Antibody Fv design against Bacillus subtilis YlxR

The target was YlxR, an uncharacterized protein from Bacillus subtilis. Its site combined arginine-bearing strands, a short stretch of helix and the neighbouring loops. All structures and binding effects here, however reasonable they look, were computed and not measured.

Target sequence: MNKHKKIPLRKCVVTGEMKPKKELIRVVRSKEGEISVDPTGKKNGRGAYLTLDKECILAAKKKNTLQNQFQSQIDDQIFDELLELAEKVKK

Starting Fv: VH: EVQLVQSGAEVKKPGASVKVSCKASGYTFTRFYMHWVRQAPGQGLEWIGGINPYGGDTIYRRKFQGRVTMTADTSTSTVYMELSSLRSEDTAVYYCARNLFGYFDYWGQGTLVTVSS VL: DVQVTQSPSSLSASVGDRVTITCRSSQSVEGIDGYYALSWYLHKPGKAPQLLIYEASSRESGVPDRFSGSGSGTDFTLTISSLQPEDFATYYCMQGDPNSLTFGQGTKVEIK

Binder residues carry HC (heavy chain) or LC (light chain), and unprefixed residues belong to the target. Numbering is sequential along each chain. Each step was built on and compared with the reference, the best design up to that point.

Step 1 made HC Leu100→Tyr in CDR-H3, where the leucine lay against Lys31 and its backbone hydrogen-bonded to Arg29. Predicted affinity decreased, and the change was dropped. The complex could not be modelled reliably, so a poor fit for the rigid ring is only a guess.

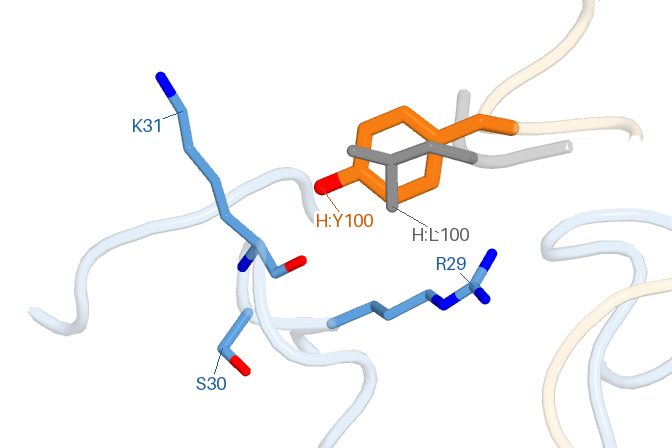
HC Leu100→Tyr is shown with the old side chain in gray, the new one in orange, and target Arg29, Ser30 and Lys31 in blue. These views use one predicted model apiece and draw its polar contacts as dashes; a bond that most other predictions lack is treated as absent in the text.

Step 2 combined HC Arg31→Thr, HC Phe32→Leu, HC Asn99→Ser and LC Tyr35→Trp. HC Arg31 had touched Gly33 and bonded through its backbone to Arg29 and Ser72, while HC Phe32 covered Arg29, Glu32 and Gly33. HC Asn99 had grazed Arg29 and Gln71, and LC Tyr35 had rested on Arg46. The variant badly underperformed in silico and was discarded. It gave no trustworthy structure, and no single change could be blamed.

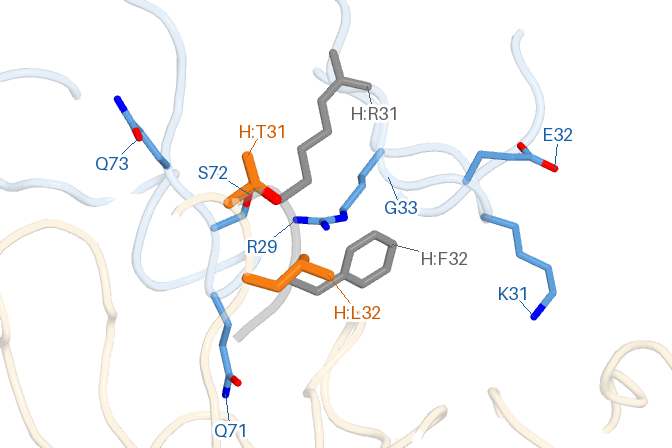
HC Arg31→Thr and HC Phe32→Leu are shown near target Arg29, Glu32, Gly33 and Ser72.

Step 3 tried HC Arg31→Lys at the CDR-H1 position contacting Arg29, Gly33 and Ser72. The predicted effect was neutral, and the reference stood. Lysine kept the backbone bonds, which need no particular side chain, and formed a salt bridge with Asp75. LC Tyr54 also reached Lys31, but losing the bond from HC Leu100 to Arg29 may have offset these gains.

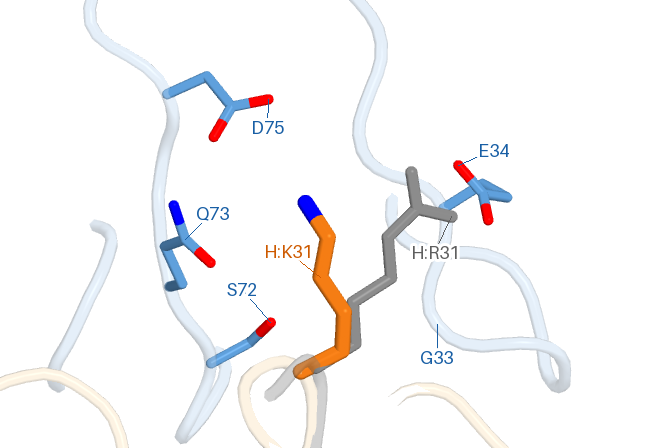
HC Arg31→Lys is shown with target Gly33, Ser72 and Asp75.

Step 4 made HC Asp57→Leu in CDR-H2, where the aspartate had no lasting contact. Predicted affinity hardly moved, so the change was not kept. Leucine only brushed Asn68, probably too peripheral a contact to matter, while contacts elsewhere were both gained and lost.

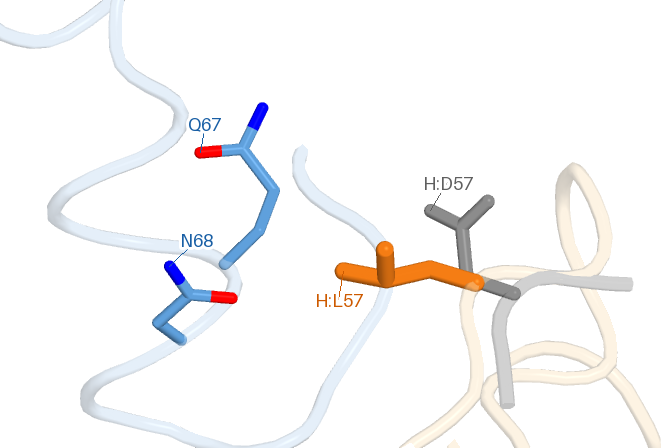
HC Asp57→Leu is shown beside target Gln67 and Asn68.

Step 5 joined HC Phe32→Tyr, HC Asp57→Asn and LC Asp33→Glu. The phenylalanine had covered Arg29, Glu32 and Gly33, and HC Asp57 had been free. LC Asp33, in CDR-L1, had paired with Arg26, touched Arg46 and bonded to the Gly47 backbone. The set roughly matched the reference in silico and was left behind. Tyrosine bonded to the backbone from Lys31 to Gly33, asparagine skimmed Asn64 and Gln67, and the longer glutamate reached Tyr49. The HC Leu100 bond to Arg29 again disappeared, possibly cancelling any benefit.

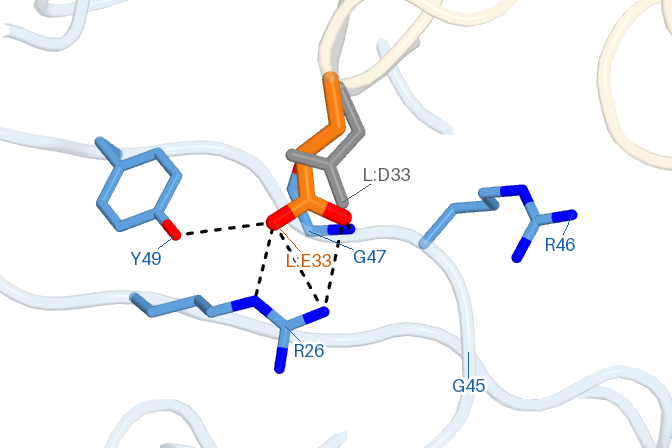
LC Asp33→Glu is shown among target Arg26, Gly47 and Tyr49.

Step 6 introduced HC Thr30→His, HC Phe32→His, HC Tyr33→Ser and HC Leu100→Gln. The old residues had respectively grazed Gln73, covered Arg29, Glu32 and Gly33, leaned on Gln71 and Ser72, and contacted Arg29 and Lys31. Predicted affinity was about unchanged, and the reference remained. HC His32 bonded to Arg29, HC Gln100 to Arg29 and the Lys31 backbone, and HC Ser33 stayed against Gln71. New hydrogen bonds may have just compensated for lost aromatic packing.

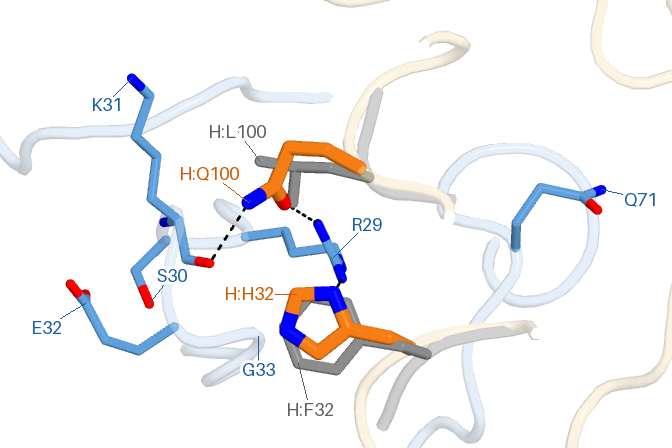
HC Phe32→His and HC Leu100→Gln are shown along target Arg29 to Gly33.

Step 7 tested LC Tyr35→Asp, replacing the CDR-L1 ring that lay on Arg46. The predicted effect was strongly negative, and tyrosine stayed. No dependable model emerged. An acid might seem a natural partner for arginine, but the flat guanidinium group also packs well against rings, and that packing was probably what this position needed.

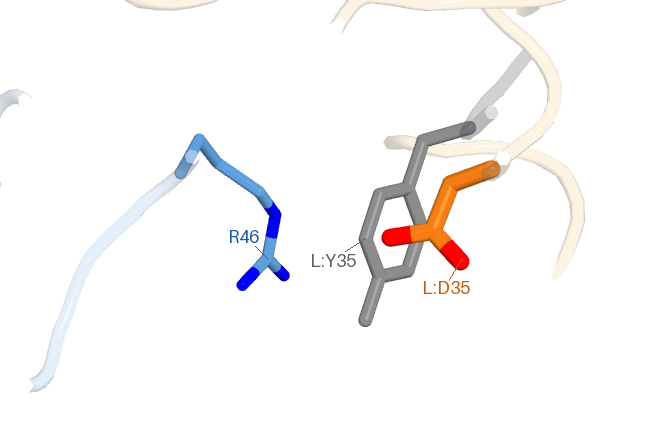
LC Tyr35→Asp is shown next to target Arg46.

Step 8 comprised HC Tyr103→Trp, LC Ile32→Ser and LC Asp33→Trp. The tyrosine had only skimmed Lys31, the isoleucine had nestled against Arg46, Gln69 and Phe70, and the aspartate had held Arg26, Arg46 and Gly47. Predicted affinity decreased sharply, and the set was rejected. The binding geometry was uncertain, but removing a hydrophobic contact and a salt bridge together was a plausible cause.

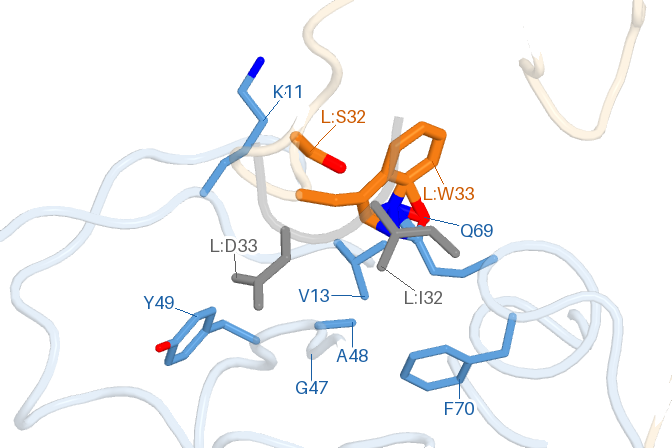
LC Asp33→Trp and LC Ile32→Ser are shown with target Gly47, Tyr49, Gln69 and Phe70.

Step 9 made HC Phe101→Leu in CDR-H3, where the ring sat against Arg29 and Arg46. The variant ran about level with the reference in silico and was not adopted. Leucine kept both contacts and added Phe70, suggesting that a nonaromatic hydrophobe could serve here. Among other shifts, the salt bridge from LC Asp33 to Arg26 was lost.

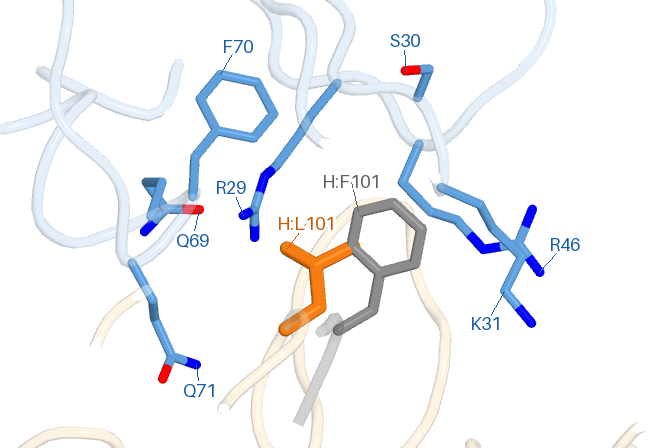
HC Phe101→Leu is shown among target Arg29, Arg46 and Phe70.

Step 10 grouped HC Phe32→Lys, HC Tyr54→Leu and LC Ile32→Asn. The phenylalanine had touched Arg29, Glu32 and Gly33, the tyrosine Gln73, and the isoleucine Arg46, Gln69 and Phe70. A large decrease in predicted affinity ruled the set out. The Fv could not be placed with confidence. A positive charge near Arg29 or a polar amide beside Phe70 could have been costly, though neither was tested alone.

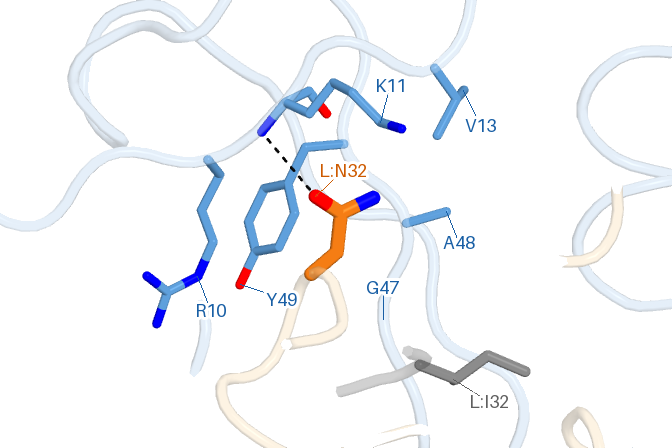
LC Ile32→Asn is shown with the old binder laid onto the new pose, near target Lys11, Val13, Gly47 and Tyr49.

Step 11 combined HC Asn99→Val, LC Ile32→Leu and LC Leu101→Phe. The asparagine had lightly touched Arg29 and Gln71, the isoleucine had met Arg46, Gln69 and Phe70, and the CDR-L3 leucine had no regular partner. Predicted affinity increased, and this became the reference. Valine packed against Gln71, which the phenylalanine just reached, and LC Leu32 added Gly47 and Ala48. HC His35 gained a bond to Gln71, while HC Leu100 lost its bond to Arg29. Closer nonpolar packing likely helped, though the credit could not be divided.

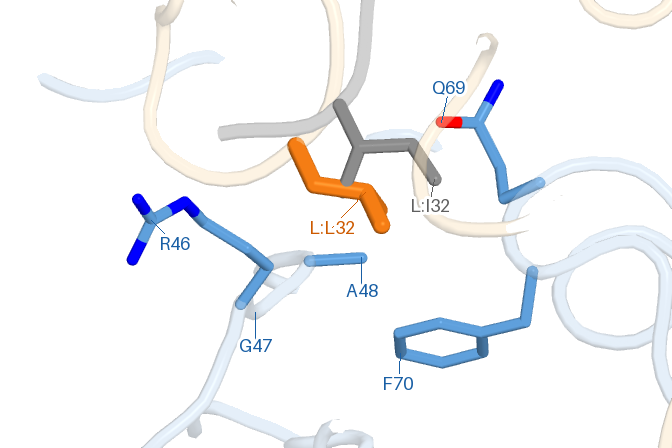
LC Ile32→Leu is shown against target Arg46, Gly47, Ala48, Gln69 and Phe70.

Step 12 made HC Leu100→Gln alone, at a point when the leucine touched only Lys31. The predicted effect was positive, and the change was carried forward. Glutamine kept that contact and hydrogen-bonded to Arg29 and the Lys31 backbone. A slim, flexible amide apparently suited this polar spot better than leucine or tyrosine. In step 6, the accompanying changes may have masked its benefit.

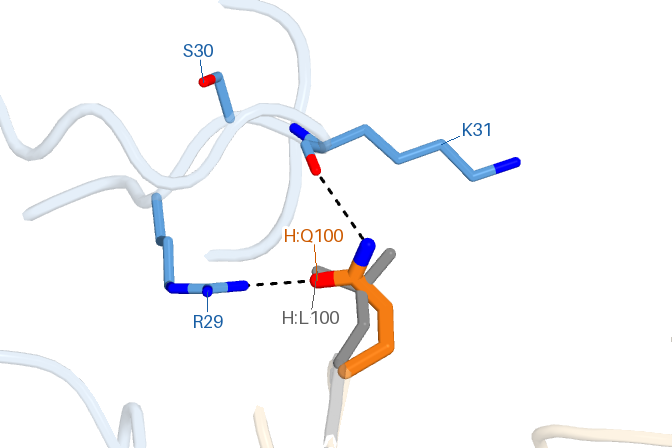
HC Leu100→Gln is shown beside target Arg29, Ser30 and Lys31.

Step 13 brought HC Tyr33→Phe, HC Gly55→Asn, LC Asp33→Glu and LC Asn99→Gly. The tyrosine had contacted Gln71 and Ser72, and the glycine nothing consistently. The aspartate had engaged Arg26, Arg46 and Gly47, and the asparagine had brushed Asn68. The variant outperformed the reference in silico and replaced it. HC Phe33 added packing against Gln67, which also gained hydrogen bonds from HC Asn55 and HC Asn52. LC Glu33 kept the Arg26 salt bridge and bonded to Tyr49. Either patch could explain the gain, although the same glutamate had been part of a neutral set in step 5.

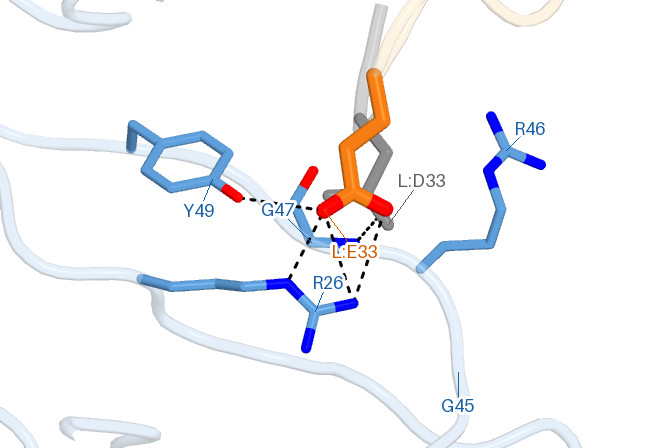
LC Asp33→Glu is shown with target Arg26, Arg46, Gly47 and Tyr49.

Step 14 applied HC Val99→Thr, HC Phe101→Leu, LC Glu33→Asp and LC Glu60→Ala. The valine had rested on Gln71, the phenylalanine on Arg29 and Arg46, and LC Glu33 had bonded to Arg26, Gly47 and Tyr49. LC Glu60, originally paired with Lys31, no longer had a stable contact. Predicted affinity decreased steeply, and the reference was retained. Threonine still met Gln71, but leucine traded Arg29 for Phe70, aspartate fell short of Tyr49, and HC Phe32 came off Arg29. Thinner packing around Arg29 and Tyr49 may have contributed, although HC Phe101→Leu alone had been tolerated earlier.

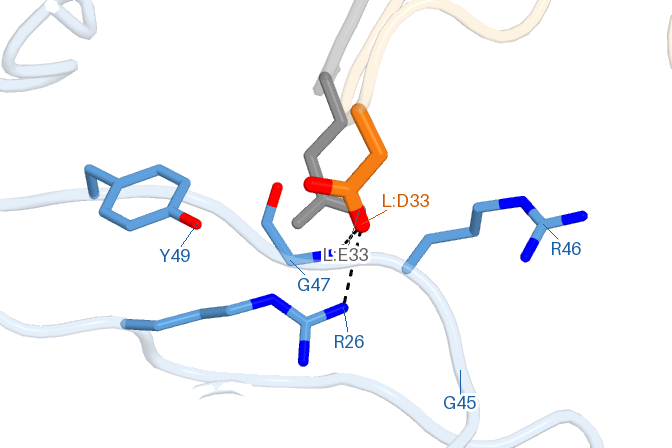
LC Glu33→Asp is shown near target Arg26, Gly47 and Tyr49.

The best design came from step 13 and far outperformed the starting Fv in silico. It carried HC Tyr33→Phe, HC Gly55→Asn, HC Asn99→Val, HC Leu100→Gln, LC Ile32→Leu, LC Asp33→Glu, LC Asn99→Gly and LC Leu101→Phe.

Final Fv: VH: EVQLVQSGAEVKKPGASVKVSCKASGYTFTRFFMHWVRQAPGQGLEWIGGINPYNGDTIYRRKFQGRVTMTADTSTSTVYMELSSLRSEDTAVYYCARVQFGYFDYWGQGTLVTVSS VL: DVQVTQSPSSLSASVGDRVTITCRSSQSVEGLEGYYALSWYLHKPGKAPQLLIYEASSRESGVPDRFSGSGSGTDFTLTISSLQPEDFATYYCMQGDPGSFTFGQGTKVEIK

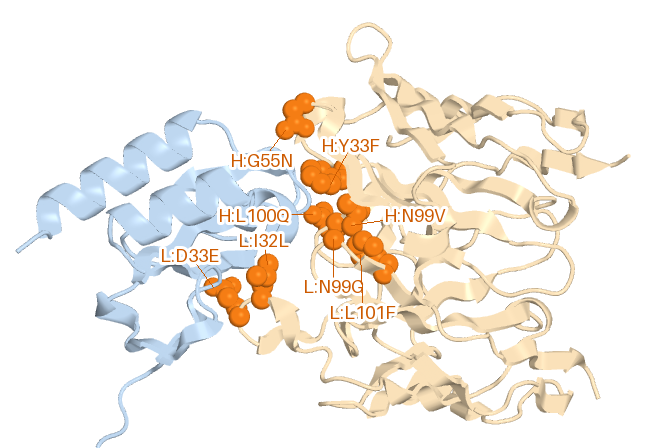
The whole final complex is shown with the target in pale blue, the binder in pale orange and the changed side chains as orange spheres.

Overall, the predictions favored surrounding the target's arginines with both packing and polar partners. Arg46 was met by rings at LC Tyr35 and HC Phe101, an acid at LC Glu55, and aliphatic LC Leu32, which also covered Phe70. Arg29 took packing from HC Phe32 and HC Phe101 and a hydrogen bond from HC Gln100, the only gain isolated to one change. Arg26 paired with LC Glu33, which was long enough to reach Tyr49. Around Gln67 and Gln71, the favored design placed nonpolar HC Phe33 and HC Val99 beside hydrogen-bonding HC His35, HC Asn52 and HC Asn55. The predictions argued against tyrosine at HC position 100 and aspartate at LC position 35. Less certainly, since these came only in combinations, they disfavored small polar residues at LC position 32 and a bulky ring in place of the acid at LC position 33.